# Designing a minibinder for an AraC effector-binding domain

The target is a bacterial protein containing an AraC effector-binding domain. Its binding site spans helices, strands and loops, mixing aromatic side chains with polar ones. The binder has 72 residues. All structures and binding effects here are computed, not measured.

Target sequence: MEIKKCIKSSFSVIGKEGSSNDGNGFVNKLWENANKHFNEVEFLAKKDEKGNVLGIWGLMSDFSRKFNPWKENFTRGLYLAGVEVMDDAQPPDTWIKWIVPPFEYLYIKVDNKYGEAFNYVLNYMDNNNIKLEGAVFDYNCPEENGQLYLFFPIRRL

Starting binder: MKKKTVKFKVDGVDYEVTMDEDDKEIVVKLEMKDEDGKKKIPLSAILLKDDNGKYFLAYPGPFNFGEPLEIE

Co-folded model of the target and the binder:
Amino acid sequence: MEIKKCIKSSFSVIGKEGSSNDGNGFVNKLWENANKHFNEVEFLAKKDEKGNVLGIWGLMSDFSRKFNPWKENFTRGLYLAGVEVMDDAQPPDTWIKWIVPPFEYLYIKVDNKYGEAFNYVLNYMDNNNIKLEGAVFDYNCPEENGQLYLFFPIRRL
Amino acid sequence: MKKKTVKFKVDGVDYEVTMDEDDKEIVVKLEMKDEDGKKKIPLSAILLKDDNGKYFLAYPGPFNFGEPLEIE
Repeated sequence: MEIKKCIKSSFSVIGKEGSSNDGNGFVNKLWENANKHFNEVEFLAKKDEKGNVLGIWGLMSDFSRKFNPWKENFTRGLYLAGVEVMDDAQPPDTWIKWIVPPFEYLYIKVDNKYGEAFNYVLNYMDNNNIKLEGAVFDYNCPEENGQLYLFFPIRRL
Repeated sequence: MKKKTVKFKVDGVDYEVTMDEDDKEIVVKLEMKDEDGKKKIPLSAILLKDDNGKYFLAYPGPFNFGEPLEIE
């Protein structure tokens, strides 16, 4: 598994928001809802040069909404299942917009085992004294046929 | 390493995944369709096996599971 590093400027995501207070299976329900109703926000999606949707994001934040890591050992916080949008996009009713601040990230391609990749990066960070400075994000790359990546914020810019 | 094939259905679409028998998770790519039934955006999810041998489909994020999958 190869850990990479990048800097990303601020970006916006419109999606279905929920929290760890919503009960078991809440993340699945958010994705099912967002996918079923994607036509309601598809016209807001930011596109790449080839016309592909730029990004499908699972974003997380603590309850402060400042993108701190989930509390209580990654068990308590907010989740947004959504699509990267143009900066001026306004969410229609039932959709929520999050604006991610600029961060530097470690990121990794997830081939087969999500939990293994997640723990691998956390162990790498611990062994190298790199602090997790924000909530971990899930990225599905539409250009790469839904290839999953994990993004670990390591510095606020 | 022994492999097994797991068959399941999501929104009426059949999936078949081959994984190592000892593995408890594998990433699967779902073909998502909108309300009109047209293919829209491929999305990755995770097929998870619990300690009791039951399978769950989890979208990326904290694994906060709902109901088990029906395995064919």

Replacements are always made in the binder, and the contact partners named belong to the target.

## The loop over Trp31 and the strand beside it

Q: Binder Tyr59 lies against target Asn28 and Trp31, and Phe65 shares a backbone hydrogen bond with Gly25. What does Y59A/F65Y do?

A: The variant scores below the start. Both positions keep their backbone bonds, and Ala59 touches target Val27 and Trp31 but stops packing against Asn28. A methyl group may cover too little surface here.

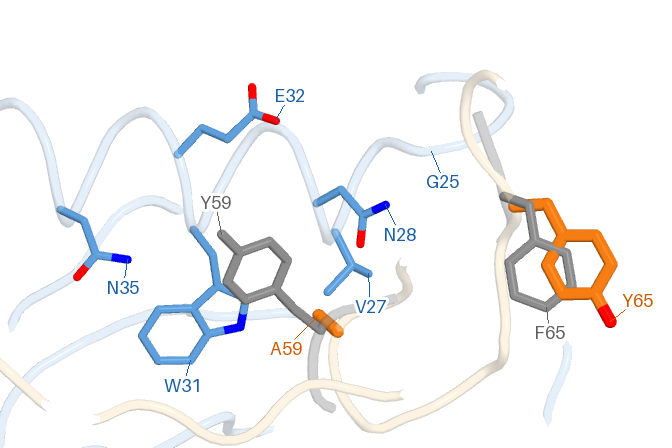
Y59A/F65Y near target Gly25, Asn28 and Trp31, with old side chains gray, new ones orange and target residues blue. Each close-up shows one of several predicted models, with close polar atoms joined by dashes; the discussion ignores those that don't recur across predictions.

Q: Binder Ile46 touches target Tyr114, Gly61 bonds through its backbone to Tyr114 and Asp138, and Asn64 bonds to Gly25 and Phe26. How does I46M/G61I/N64I fare?

A: It scores far below the start, with no reliable placement on the target. Isoleucine may crowd the space that glycine fits, and at 64 it cannot form side-chain hydrogen bonds.

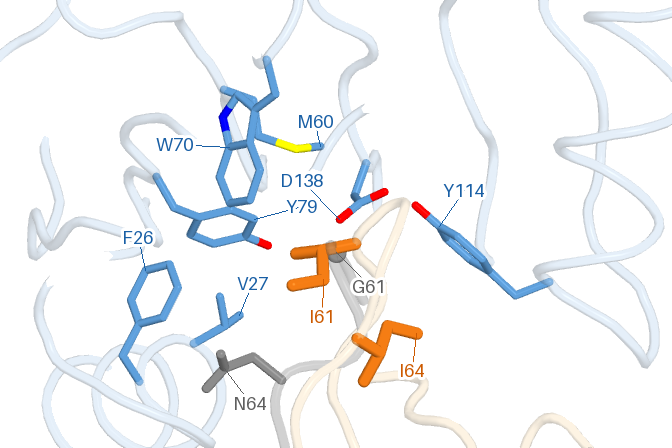
G61I/N64I near target Phe26, Tyr114 and Asp138.

Q: Binder Leu43 rests on target Trp31 and Asn140, and Ile46 on Tyr114. What about L43D/I46Y?

A: This variant scores far below the start, and its binding mode is uncertain. Burying a charge beside tryptophan is probably costly, though the larger Tyr46 could also interfere.

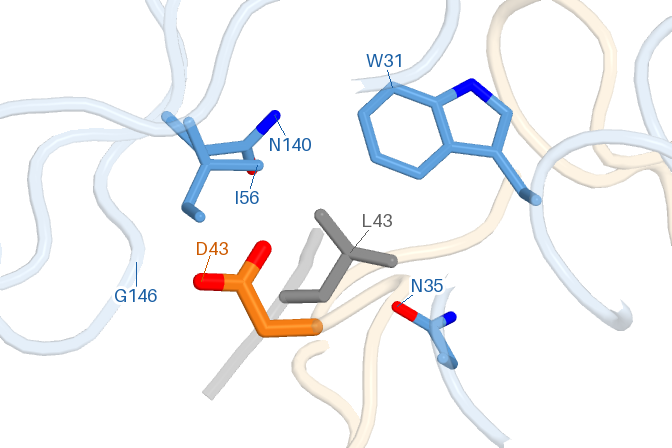
L43D laid onto the earlier pose, near target Trp31, Ile56 and Asn140.

Q: Binder Leu43 and Tyr59 both touch target Trp31, while Gly66 only grazes Gly25. What follows from L43M/Y59M/G66E?

A: The variant scores above the start and becomes the best design so far. Met43 adds target Ile56 to its contacts, Met59 keeps those of tyrosine, and Glu66 forms a salt bridge with target Lys29. Flexible methionines may fit better around Trp31, but the gain cannot be assigned to one replacement.

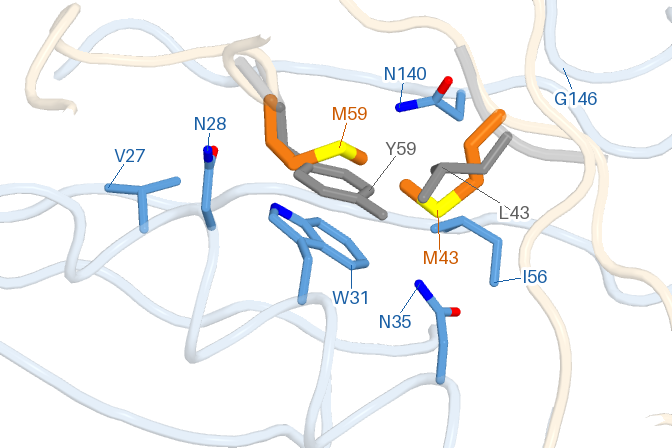
L43M/Y59M near target Asn28, Trp31 and Ile56.

Q: Binder Glu25 hydrogen-bonds to the target backbone from Tyr114 to Glu116, Pro42 touches Asn145, and Met59 covers Asn28 and Trp31. How does E25D/P42L/M59I compare?

A: It scores far below the best design so far and finds no dependable pose. Aspartate may be too short to reach that backbone, although either other replacement could be responsible.

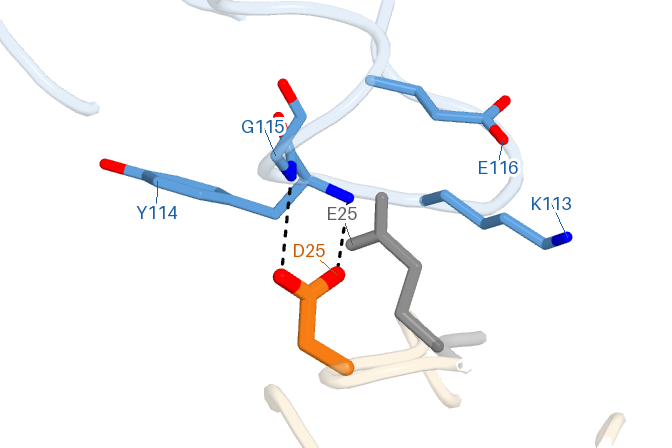
E25D near target Tyr114, Gly115 and Glu116.

Q: Binder Ile26 skims target Asn112, and Met59 sits against Asn28 and Trp31. What happens with I26L/M59Y?

A: The pair scores below the best design so far. Leu26 packs against Asn112 and Tyr59 keeps methionine's contacts, but binder Glu25 and Leu57 each lose a hydrogen bond. The rigid ring may shift how the binder sits.

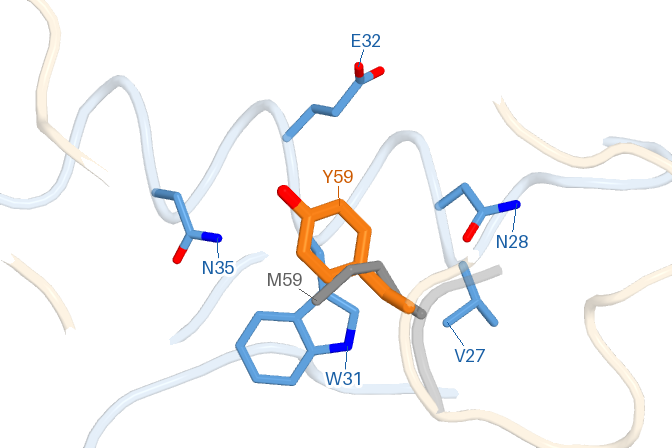
M59Y near target Val27, Asn28 and Trp31.

Q: Binder Pro42 touches target Asn145, Met59 touches Trp31, and Asn64 bonds to Gly25. Where does P42L/M59F/N64F land?

A: It scores far below the best design so far, without a trustworthy pose. Losing proline's rigidity or the polar group at 64 could each matter, so Phe59 cannot be judged alone.

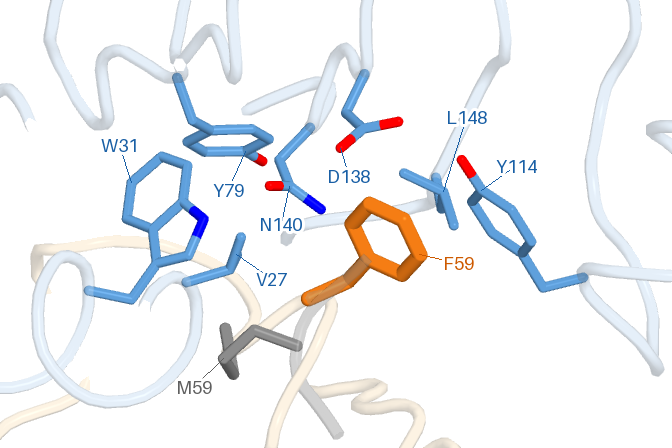
M59F near target Trp31, Tyr79 and Tyr114.

## The strands and loops around Tyr114 and Asn140

Q: Binder Glu25 and Ile46 both contact target Tyr114, and Met43 meets Trp31, Ile56 and Asn140. What comes of E25M/M43Y/I46P?

A: The result scores far below the best design so far, with its placement unresolved. Methionine lacks glutamate's carboxylate, tyrosine may crowd position 43, and proline tends to disrupt a strand.

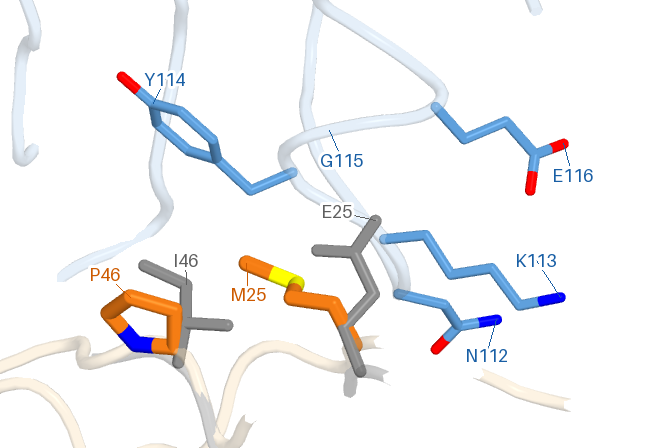
E25M/I46P laid onto the earlier pose, near target Lys113, Tyr114 and Glu116.

Q: Binder Asp34 brushes target Asn35 and Lys36, Met43 packs against Trp31, and Pro60 contacts Tyr79, Tyr114, Asp138 and Leu148. What does D34L/M43T/P60H do?

A: It scores below the best design so far. Leu34 meets target Asn35 and Phe38, Thr43 hydrogen-bonds to Asn140, and His60 bonds to Asp138 while reaching Trp31 and Ile56. These gains may not repay the loss of methionine's nonpolar packing and proline's fit.

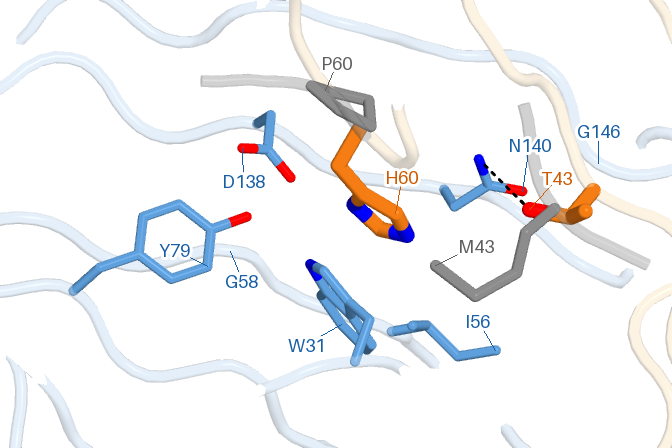
M43T/P60H near target Trp31, Asp138 and Asn140.

Q: Binder Ser44 bonds to target Asn140 and Gly146, Pro62 nestles against Val27, Trp70 and Tyr79, and Phe63 touches Tyr114. How about S44D/P62W/F63M?

A: This variant scores far below the best design so far. Asp44 trades its bonds for one to the backbone of target Leu148, Trp62 leaves Trp70 and Tyr79 for Phe26, and Met63 still touches Tyr114. Tryptophan seems too large for proline's niche, and the lost bonds may add to the cost.

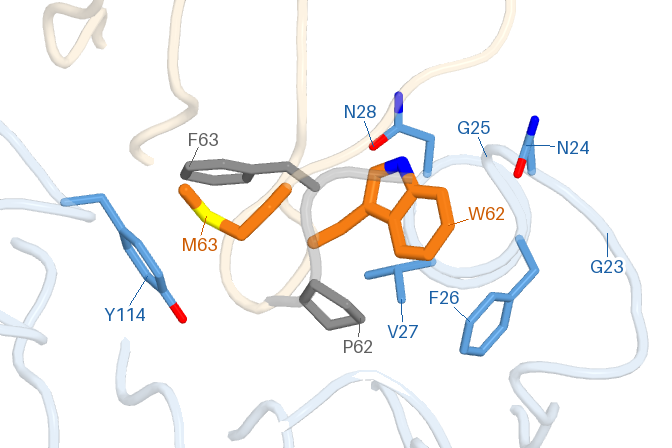
P62W/F63M near target Phe26, Val27 and Tyr114.

Q: Binder Asp11 has no lasting contact with the target, and Ile26 only skims Asn112. What is the effect of D11Q/I26L?

A: It scores above the best design so far and takes its place. Gln11 makes no steady contact either, while Leu26 packs against Asn112. That packing may help, though an indirect effect of Gln11 is possible. It also suggests that Tyr59 was the burden in I26L/M59Y.

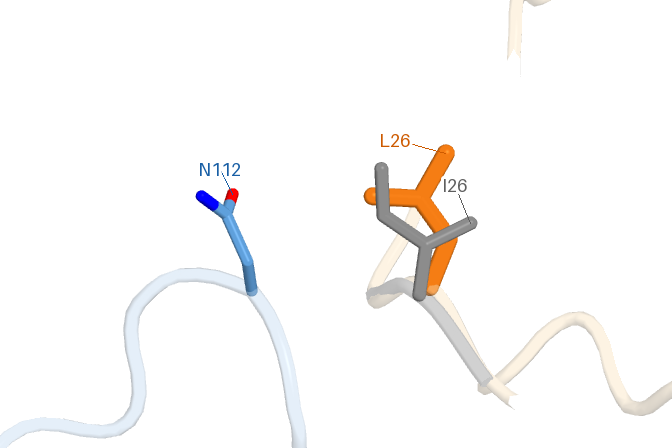
I26L beside target Asn112.

Q: Binder Pro42 touches target Asn145, Met43 touches Trp31 and Ile56, and Pro60 lies against Tyr114, Asp138 and Leu148. How does P42V/M43L/P60G perform?

A: It scores far below the best design so far, and no pose is convincing. Leu43 was tolerated in the starting design, so suspicion falls more on removing one or both prolines.

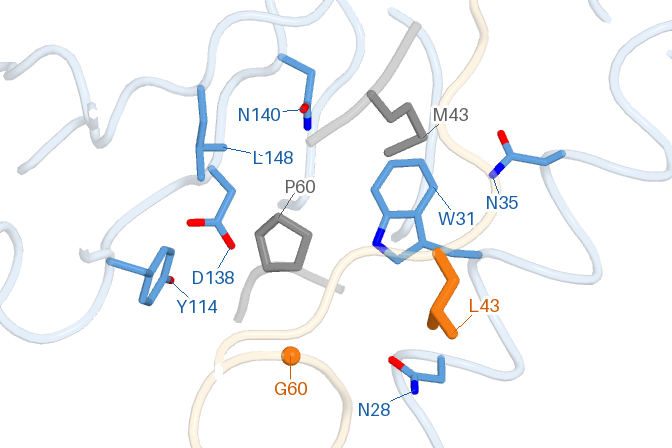
M43L/P60G laid onto the earlier pose, near target Trp31, Tyr114 and Asp138.

Q: Binder Val27 pairs its backbone with target Asn112, Lys33 grazes Asn35 and Lys36, and Pro60 packs by Asp138. What about V27H/K33E/P60H?

A: The variant scores far below the best design so far, with no clear binding mode. His60 has now appeared in two weaker variants and may fit poorly, but its effect is not isolated.

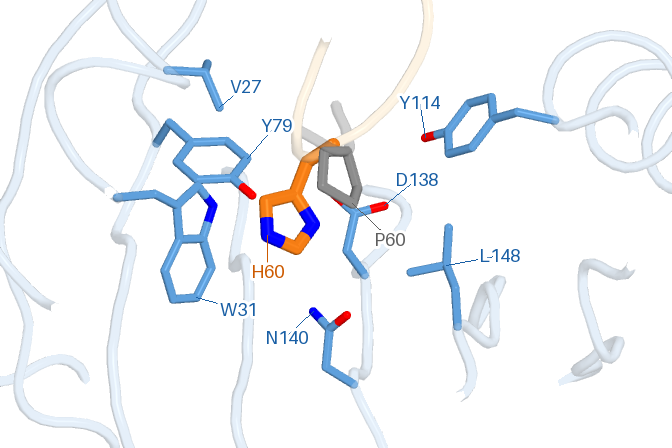
P60H near target Trp31, Tyr114 and Asp138.

## The contacts near Phe38 and along the rim

Q: Binder Ile41 packs against target Asn35, Phe38 and Ile56, and Pro42 against Asn145. What does I41L/P42V bring?

A: It scores far below the best design so far and cannot be placed with confidence. Both replacements stay nonpolar, so side-chain shape or backbone geometry probably matters here.

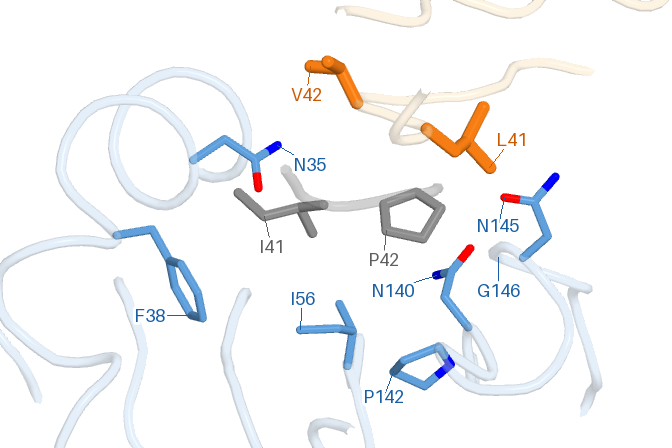
I41L/P42V laid onto the earlier pose, near target Phe38, Ile56 and Asn145.

Q: Binder Lys39 touches target Phe38 and forms a salt bridge with Glu42, Pro60 packs against Tyr114, Asp138 and Leu148, and Asn64 bonds to Gly25. How does K39I/P60G/N64D fare?

A: Scoring above the best design so far, it is carried forward. Ile39 gives up the salt bridge and packs against target Phe38, Asn39 and Glu42, while Gly60 makes only faint contact. Asp64 touches Asn24 and bonds backbone to backbone with Gly25. Nonpolar cover for Phe38 may outweigh an exposed salt bridge. Since Gly60 is tolerated here, Val42 becomes the likelier problem in P42V/M43L/P60G.

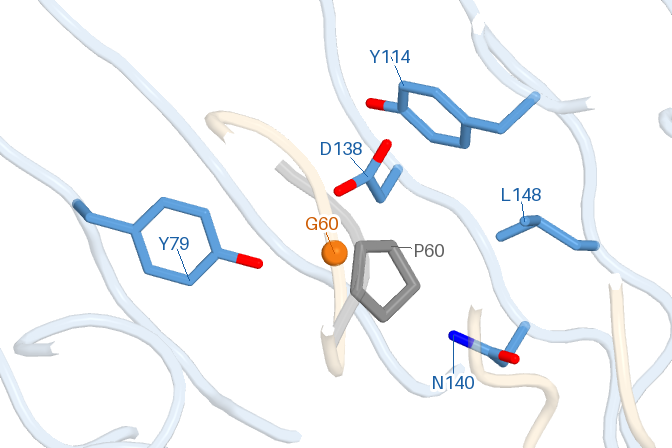
P60G near target Tyr79, Tyr114 and Asp138.

Q: Binder Asp23 forms a salt bridge with target Lys113, Leu26 touches Asn112, and Phe63 touches Tyr114. What happens with D23H/L26F/F63M?

A: It scores below the best design so far. His23 hydrogen-bonds to Lys113, Phe26 hardly reaches Asn112, and Met63 stays on Tyr114. Losing the charge pair and leucine's packing plausibly loosens this edge, where binder Glu25 also loses contacts.

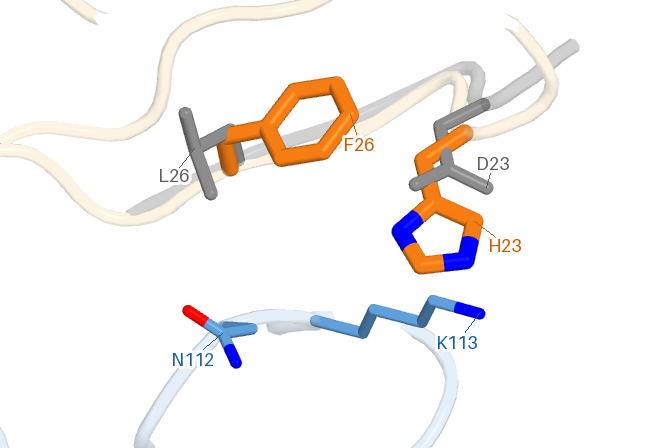
D23H/L26F beside target Asn112 and Lys113.

Q: Binder Val27 contacts target Asn112, Met32 contacts Asn35, and Pro42 contacts Asn145. Where does V27S/M32L/P42L stand?

A: It scores far below the best design so far. All three new residues keep the same partners, although binder Glu25 and Leu26 lose some contacts. The contacts do not readily explain so large a drop.

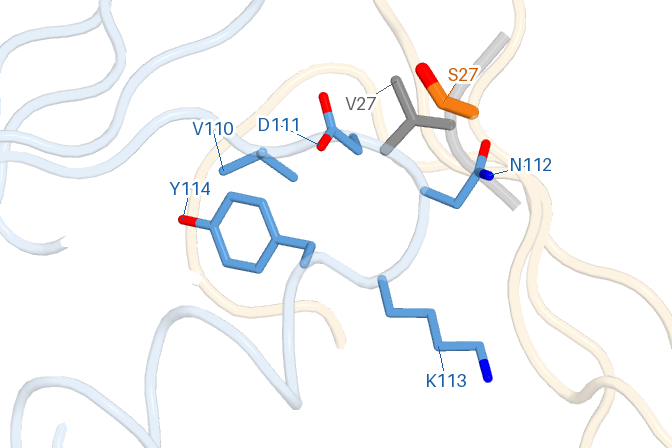
V27S near target Asp111, Asn112 and Lys113.

Q: Binder Asp34 lightly touches the target helix from Asn35 to Asn39, and Pro42 rests on Asn145. What does D34N/P42N do?

A: It scores about level with the best design so far, which is kept. Asn34 hydrogen-bonds to target Asn39, and Asn42 still touches Asn145. Proline is therefore not essential at 42, and the polar surroundings may suit asparagine better than leucine or valine.

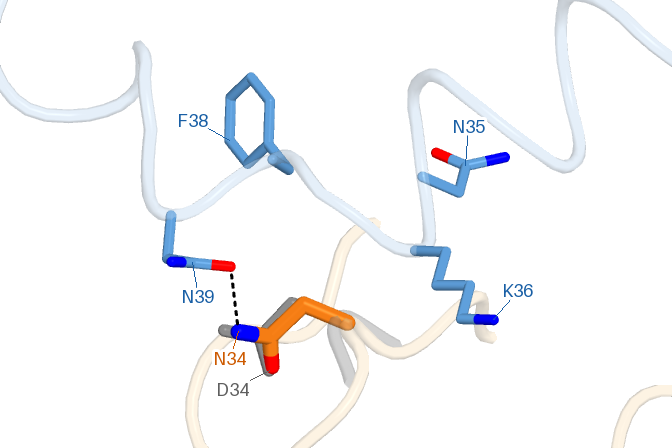
D34N near target Asn35, Lys36 and Asn39.

## What this target wants from a binder

The best design overall is the K39I/P60G/N64D variant, which also carries L43M/Y59M/G66E and D11Q/I26L. It scores far above the start, and its predicted interface is confident.

Final binder: MKKKTVKFKVQGVDYEVTMDEDDKELVVKLEMKDEDGKIKIPMSAILLKDDNGKYFLAMGGPFDFEEPLEIE

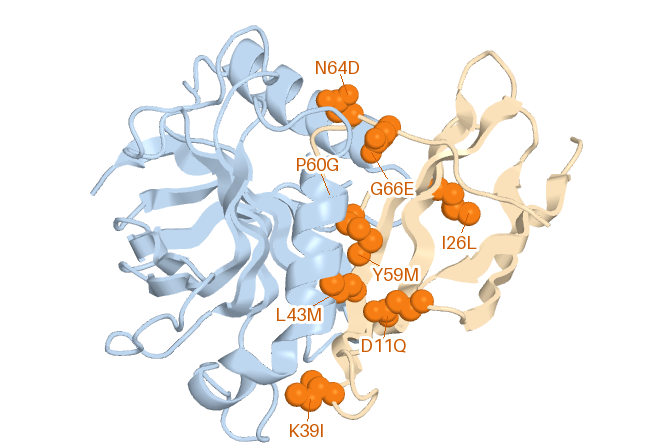
The whole final complex, with the target pale blue, the binder pale orange and side chains that differ from the start as orange spheres.

The predictions favor flexible nonpolar side chains around target Trp31, supplied by binder Met43 and Met59, and isoleucines at 39 and 41 against Phe38. They favor a compact Gly61 and Pro62 by target Asp138, Trp70 and Tyr79, with Ile46 and Phe63 against Tyr114 and Leu26 against Asn112.

The favored polar anchors are binder Glu25 on the target backbone from Tyr114 to Glu116, Ser44 at Asn140 and Gly146, and Asp64 by Gly25. Acidic residues at binder positions 23 and 66 pair with target Lys113 and Lys29.

Every variant changes several positions, so the cautions are inferences. The predictions argue against shortening Glu25 or removing its charge, polar or aromatic residues at 43, leucine or valine at 42, histidine at 60, bulk at 61 or 62, and nonpolar residues at 64.